The starting design is a 90-residue minibinder that rests its second and third helices against general stress protein CsbD from the Terrabacteria group (the target sequence may be a single domain of the protein). All structures here are computed, and every effect on binding comes from a calculation, not a measurement.

Target sequence: MFKPEMIRDHWTTVQPKLREIWPNLSEQDVQVINGDAELLVTKVREKYNSISRDEIFSKLATYLPVQPVTSVR

Starting design: SPELKAMLAELKALRKEADALYKRKRGAIKRAGLEDEWDNIMSRLEFLIGRDERYIAAGQTEYADLVQKAQNAFVEDFNAFMKKVEALPN

Backbone model:
């Protein structure tokens, strides 16, 4: 399950990828998002209206480091 | 901004609703395998509460339409999930 703080906490990694994945996002769109996962979903869906929230986070997951899991001790 | 204050009040009311529902349904949530989804919706809720508080404190009114749109989409997801939890067998 993708948590919203993942985008905030890894914003420096995510920010340059957004326009690579979604070229229709402007530089201003990316600045407005500023680590807010709900704004990210909203802006991407404004430009790509058939994409789902789950698909958006699935695409971003490939650029994030370790998934937040509790099974490692 | 009265709009941001109304938005924050809405989220706080949703948090109160969720807390009450969890007390009644925590066993059912666990049995249905919905604990991760519950934690996720609550993380989204708390993030948005913090965001609205920061915008109010800063006097930030830019992007109000986008912020409202994003919160409305969350509220739809929140209400749909709460209905699902309410319907779970005890």
């Amino acid at each position: 399950m993708f948590k919203p703080e993942m985008i905030r906490d890894h914003w420096t990694t995510v920010q340059p990828k957004l326009r690579e994945i979604w070229p229709n996002l402007s530089e201003q769109d990316v600045q407005v998002i500023n680590g807010d996962a709900e704004l990210l979903v909203t802006k991407v869906r404004e430009k790509y209206n058939s994409i789902s929230r789950d698909e958006i986070f699935s695409k971003l997951a490939t650029y994030l480091p370790v998934q937040p899991v509790t099974s490692v001790r | 901004s009265p709009e941001l204050k109304a938005m924050l009040a809405e989220l706080k009311a949703l948090r109160k609703e969720a807390d009450a529902l969890y007390k009644r349904k925590r066993g059912a949530i666990k049995r249905a395998g919905l604990e991760d989804e519950w934690d996720n919706i609550m993380s989204r809720l708390e993030f948005l509460i913090g965001r609205d508080e920061r915008y109010i404190a800063a006097g930030q009114t830019e992007y109000a339409d986008l912020v409202q749109k994003a919160q409305n989409a969350f509220v739809e997801d929140f209400n749909a999930f709460m209905k699902k939890v309410e319907a779970l067998p005890n």

From the binder's helix 2, Asn40 meets target Met1 and hydrogen-bonds to the backbone of target Phe2. Binder Ser43, Arg44 and Phe47 gather around target Pro4, while Arg44 and Arg51 form salt bridges with target Glu38 and Asp36, respectively. Binder Leu48 also lies against Glu38, and Tyr63, in a loop, reaches target Val32. From helix 3, Leu66, Lys69 and Ala70 cover the target helix around Leu39 and Thr42, with Lys69 pairing with target Glu46.

Each round alters the template, meaning the best design so far, and is judged against it.

Q: Binder Tyr55, in helix 2, only grazes target Leu39. What does the swap Y55R do?

A: Predicted binding is improved, and Y55R enters the template. The arginine makes no lasting contact with the target, so contacts do not explain the gain. Its positive charge may suit the acidic residues on this face of the target.

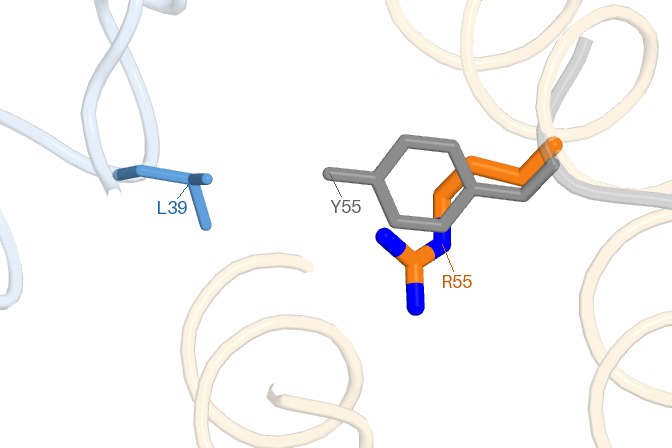
Y55R beside target Leu39, with the old side chain gray, the new one orange and target residues blue, as in all the close-ups. Only one of the repeated predictions is pictured each time, with dashes for its possible hydrogen bonds; a bond that most other predictions lack is treated as absent in the text.

Q: Binder Glu37, in helix 2, has no regular partner on the target, and Tyr63 leans on target Val32. What follows from making E37Y and Y63N together?

A: The design is predicted to bind more tightly, and both swaps are kept. Tyr37 now lies against target Met1, while the smaller Asn63 still reaches Val32. An aromatic ring is a plausible partner for methionine, but the credit cannot be divided between the swaps.

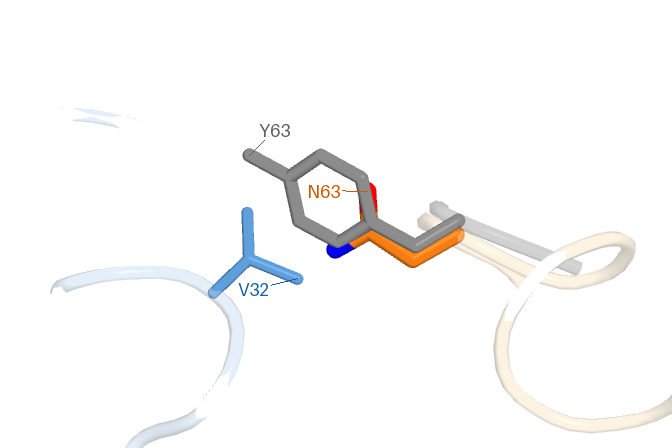
Y63N shown with target Val32.

Q: Binder Lys69, in helix 3, lies along target Thr42 and Glu46 and forms a salt bridge with the latter. How does K69Y fare?

A: Predicted binding is sharply reduced, so Lys69 stays. The model cannot settle on a placement for this variant. Tyrosine probably fails to replace a flexible, positive side chain that can both cross Thr42 and pair with the glutamate.

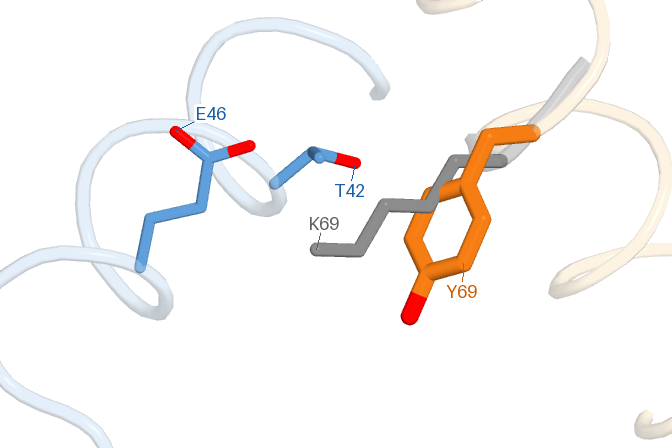
K69Y with target Thr42 and Glu46.

Q: Binder Ala70, in helix 3, sits against target Glu38 and Leu39. What is the effect of A70V?

A: The predicted effect is strongly negative, and the swap is dropped. No reliable bound arrangement emerges. The helices may approach too closely here to admit a branched side chain, and valine is also less suited to a helix than alanine.

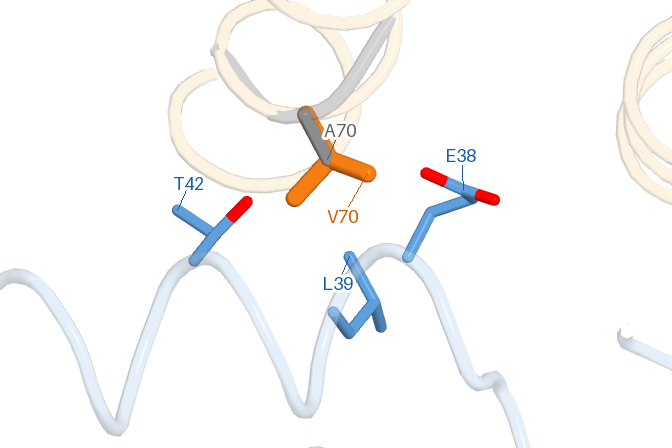
A70V, laid onto the earlier design's pose, with target Glu38, Leu39 and Thr42.

Q: Binder Ser43, in helix 2, brushes target Lys3, Pro4 and Glu5. What happens with S43P?

A: By the model, this variant is far less likely to bind, and the template stands. The proline just reaches target Pro4, and binder Val67 gains contact with target Leu39. However, binder Tyr37 leaves target Met1, Asn40 loses its hydrogen bond to target Phe2, and Arg44 comes away from Pro4. Proline lacks the backbone NH a helix needs, so it probably distorts this whole stretch.

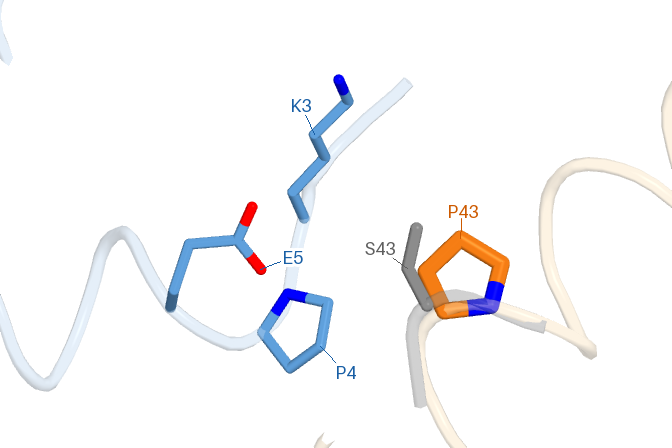
S43P next to target Lys3, Pro4 and Glu5.

Q: Binder Phe47, in helix 2, rests on target Pro4 and Asp36. What does F47Y change?

A: The variant is predicted to bind more weakly and is set aside. Tyr47 keeps both contacts and even adds a hydrogen bond to Asp36. That bond may not repay the cost of taking two polar groups out of water, or the longer side chain may fit less comfortably.

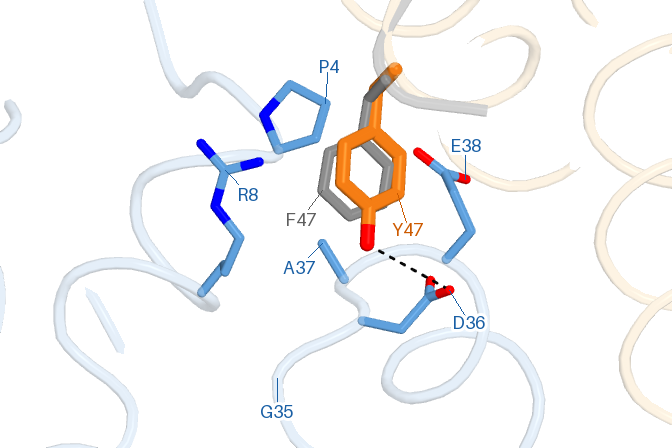
F47Y among target Pro4, Arg8, Asp36 and Glu38.

Q: Binder Pro2, in helix 1, has no stable contact with the target, while Leu48, in helix 2, lies against target Glu38. How do P2S and L48K perform together?

A: Predicted binding falls steeply, and neither swap is kept. The model leaves the binder's position uncertain. L48K is the likelier cause because it sits at the interface: lysine could in principle pair with Glu38, but it gives up leucine's nonpolar bulk and adds charge near binder Arg44 and Arg51. Neither swap is tested alone, however.

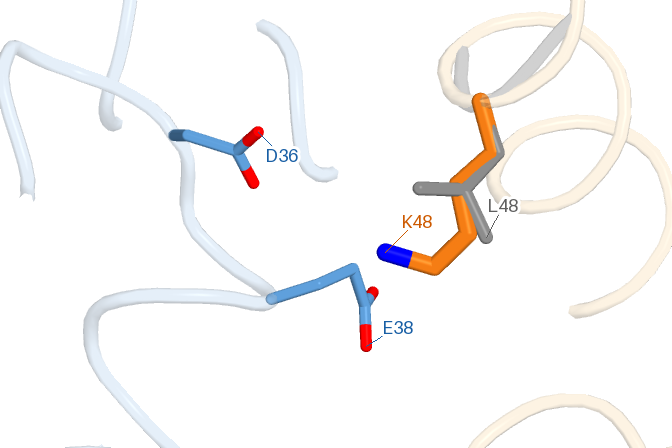
L48K, laid onto the earlier design's pose, with target Asp36 and Glu38.

Q: Binder Ser43 lightly contacts target Lys3, Pro4 and Glu5, and Asn63 sits against target Val32. What comes of S43N with N63V?

A: The pair is predicted to bind much more weakly, so the template is unchanged. Asn43 only skims Pro4, and Val63 no longer holds on to Val32. Binder Tyr37 also loses target Met1, although Val67 gains target Leu39. The binder seems to shift, and either swap could be responsible.

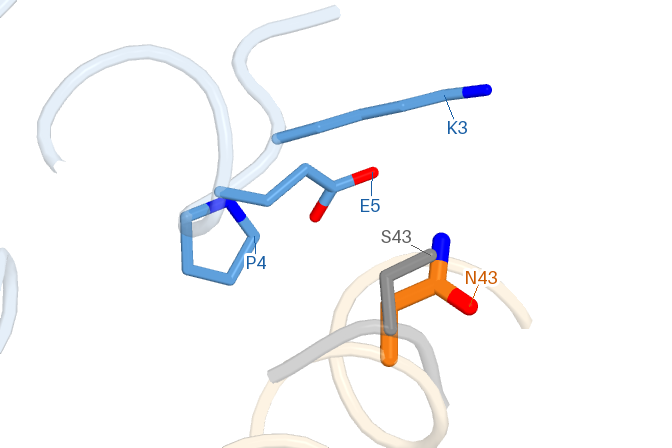
S43N with target Lys3, Pro4 and Glu5.

Q: Binder Lys69 spans target Thr42 and forms its salt bridge with Glu46. What does K69S do?

A: The predicted effect is large and negative, and lysine is retained. Serine makes only a faint contact with Thr42 and none with Glu46. With both a bulky and a small neutral replacement faring badly, lysine's combination of reach and charge seems to be what matters.

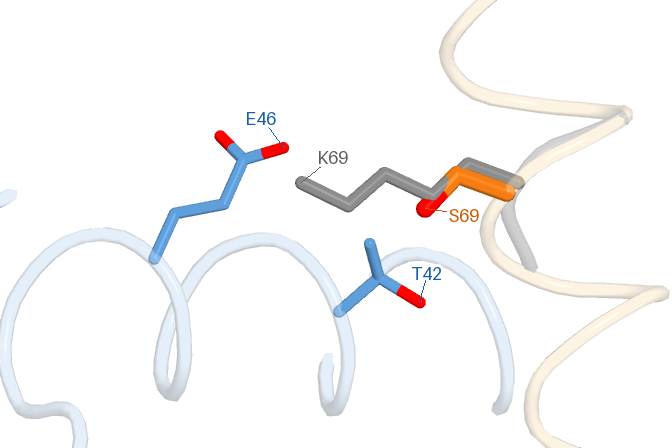
K69S near target Thr42 and Glu46.

Q: Binder Phe47 contacts target Pro4 and Asp36. How does the design respond to F47M?

A: The model finds it more likely to bind, and Met47 joins the template. Methionine keeps Pro4 and trades Asp36 for target Glu5, while binder Ser43 gains a hydrogen bond to Glu5. A flexible, nonpolar chain may fit around Pro4 better than the ring of either phenylalanine or tyrosine, letting the neighboring serine settle in.

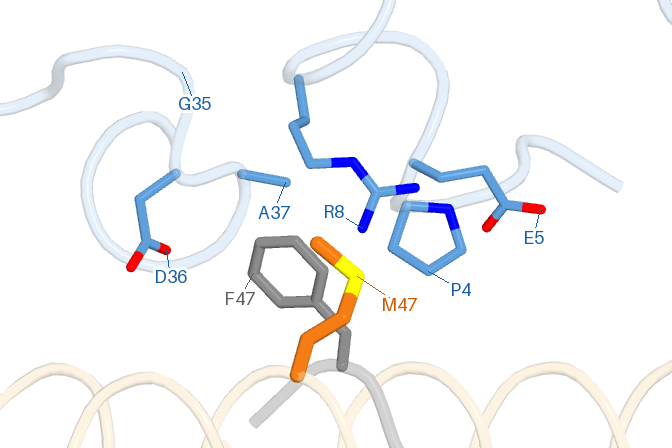
F47M among target Pro4, Glu5, Arg8 and Asp36.

Q: Binder Arg44, in helix 2, touches target Pro4 and forms a salt bridge with target Glu38, but also lies against the like-charged target Arg53. What is the result of R44Q?

A: Predicted binding is greatly reduced, so Arg44 remains. The variant has no dependable modelled position. Glutamine removes any repulsion from Arg53, but the salt bridge and arginine's long contact surface are probably worth much more.

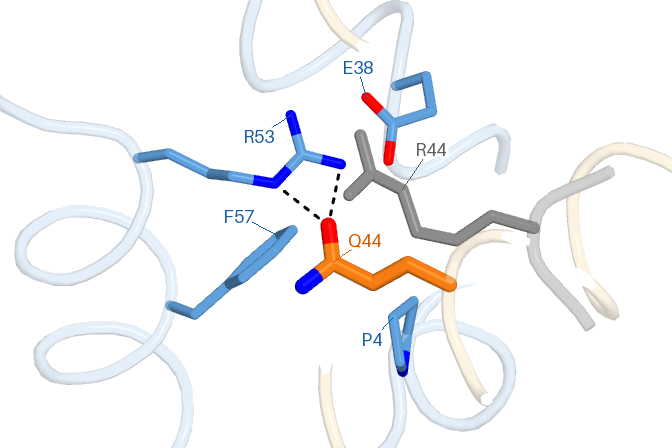
R44Q with target Pro4, Glu38, Arg53 and Phe57.

Q: Binder Arg51, in helix 2, forms a salt bridge with target Asp36. What happens with R51K?

A: The design becomes far less likely to bind, by the model, and the swap is discarded. No clear bound structure is found. Lysine keeps the charge, so charge alone does not account for this, and without new contacts to examine, the cause remains open.

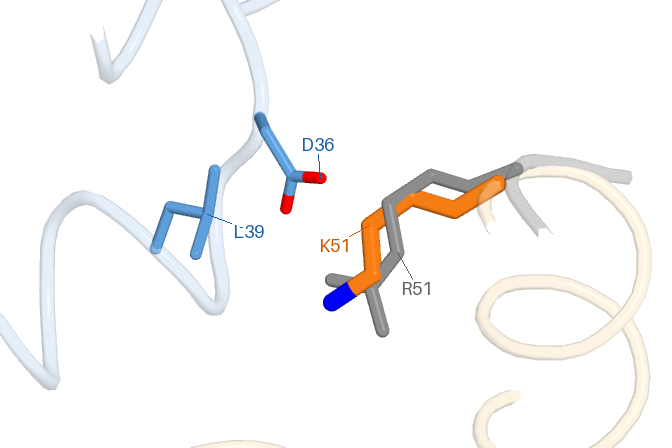
R51K beside target Asp36 and Leu39.

Q: Binder Asn63, in the loop before helix 3, touches target Val32. How does N63L compare?

A: Predicted binding is reduced, and Asn63 stays. Leucine still contacts Val32, a seemingly natural nonpolar match, so the contacts offer no explanation. Asparagine may better suit the loop's shape or its exposure to water.

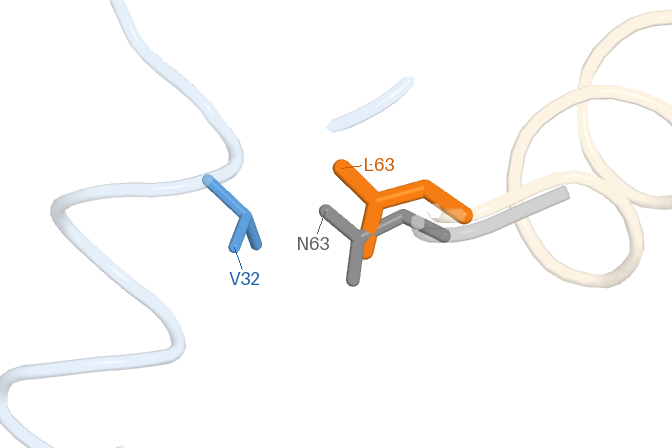
N63L with target Val32.

Q: Binder Leu66, in helix 3, nestles against target Leu39, Thr42 and Lys43. What does L66M bring?

A: This variant is predicted to bind far more weakly and is not adopted. Methionine keeps Thr42 and Lys43 but exchanges Leu39 for target Glu46. Leucine's branched end probably supplies a hydrophobic fit with Leu39 that the unbranched chain misses.

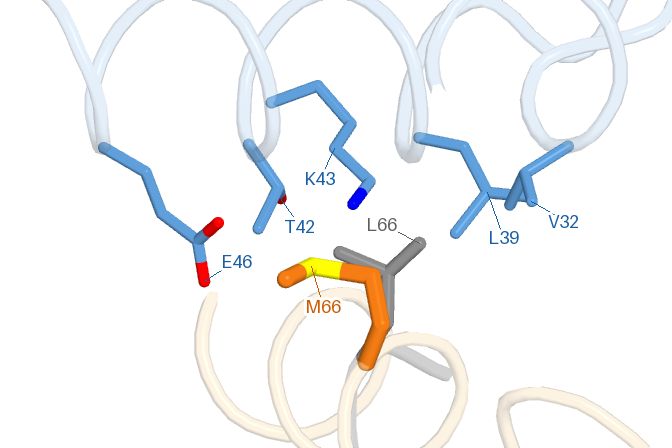
L66M among target Val32, Leu39, Thr42, Lys43 and Glu46.

Q: Binder Arg44 lies against target Pro4 and Arg53 and pairs with target Glu38. What is the effect of R44W?

A: The predicted effect is heavily negative, and the template keeps its arginine. Again the model cannot place the binder with any certainty. Tryptophan might have stacked against proline or arginine, but like glutamine it cannot form a salt bridge, which points to the pairing with Glu38 as important.

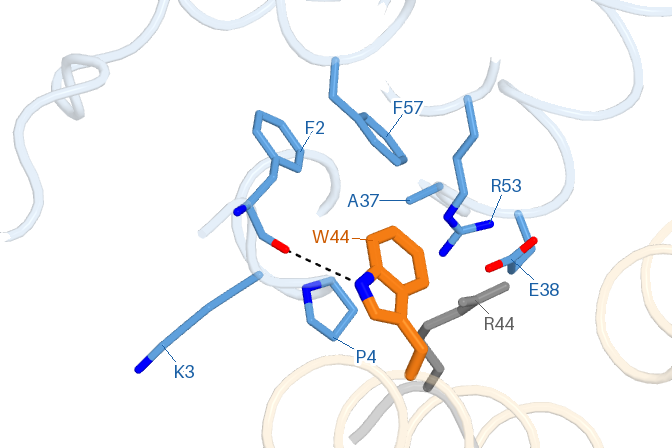
R44W with nearby target residues, including Pro4, Glu38, Arg53 and Phe57.

Q: Binder Val67, in helix 3, makes glancing contact with target Leu39. What does V67L do?

A: Predicted binding is essentially unchanged, and Val67 is left in place. Leucine makes fuller contact with Leu39, but this may add little where binder Leu66 already covers that residue.

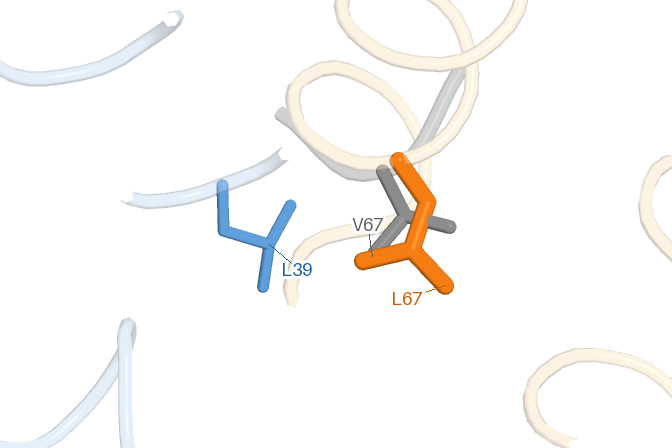
V67L beside target Leu39.

Q: Binder Ala13, in helix 1, makes no consistent contact with the target. What follows from A13K?

A: The predicted effect is about neutral, and the swap is not carried forward. Lysine finds no target partner either, probably because this position lies away from the interface.

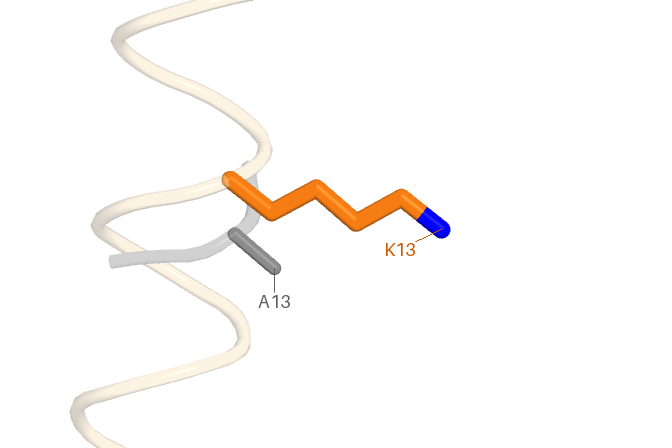
A13K, with no target residue close enough to be drawn.

Q: Binder Arg51 holds its salt bridge to target Asp36. How does R51S fare?

A: Predicted binding stays about the same, and the template retains Arg51. Serine only brushes Asp36, while binder Lys69 gains closer packing with target Glu46. The salt bridge to Asp36 therefore appears dispensable, and its loss cannot by itself explain why lysine does so badly here.

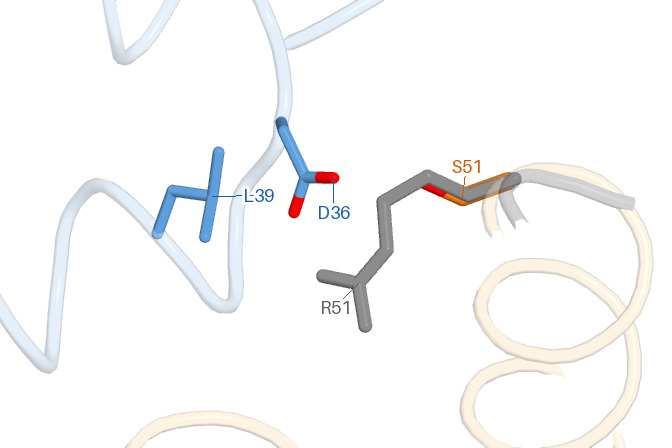
R51S with target Asp36 and Leu39.

The best design overall is the template reached with F47M, which also carries Y55R, E37Y and Y63N. It is predicted to bind much more tightly than the starting design, and its interface is modelled with confidence.

Final design: SPELKAMLAELKALRKEADALYKRKRGAIKRAGLEDYWDNIMSRLEMLIGRDERRIAAGQTENADLVQKAQNAFVEDFNAFMKKVEALPN

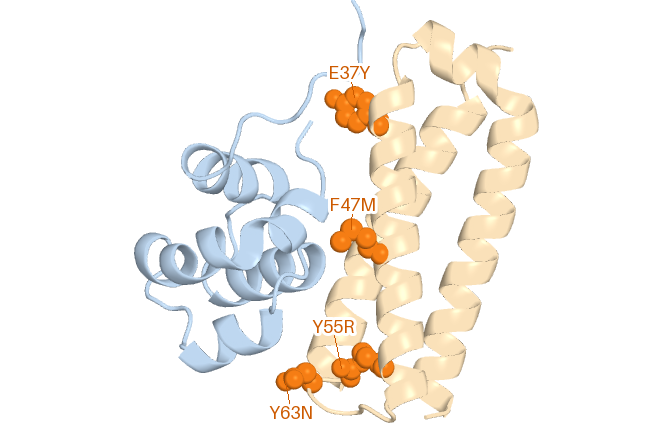
The whole final complex, with the target pale blue, the binder pale orange and the side chains that differ from the start as orange spheres.

For this target, the predictions favor a binder with two well-placed positive side chains: arginine at position 44 for target Glu38, and lysine at 69 for target Glu46. Every neutral replacement tried at either position is costly. On helix 3, they also favor leucine at 66 against target Leu39 and a small alanine at 70, close to target Glu38 and Thr42. Leucine at 48 is worth keeping, though the evidence comes from a paired swap.

Near the target's N-terminus, the model prefers flexible methionine at binder position 47 to an aromatic ring, with serine at 43 bonding to target Glu5 and asparagine at 40 to the backbone of target Phe2. Tyrosine at 37 and asparagine at 63 help as a pair, and arginine at 55 helps without a lasting contact. Binder positions 13 and 67 tolerate the swaps tried, and 51 accepts serine as well as arginine.

The predictions argue against proline at binder position 43, valine at 70, leucine at 63 and seemingly mild substitutions such as R51K and L66M. They also show that an extra hydrogen bond or nonpolar contact is not enough by itself to improve modelled binding.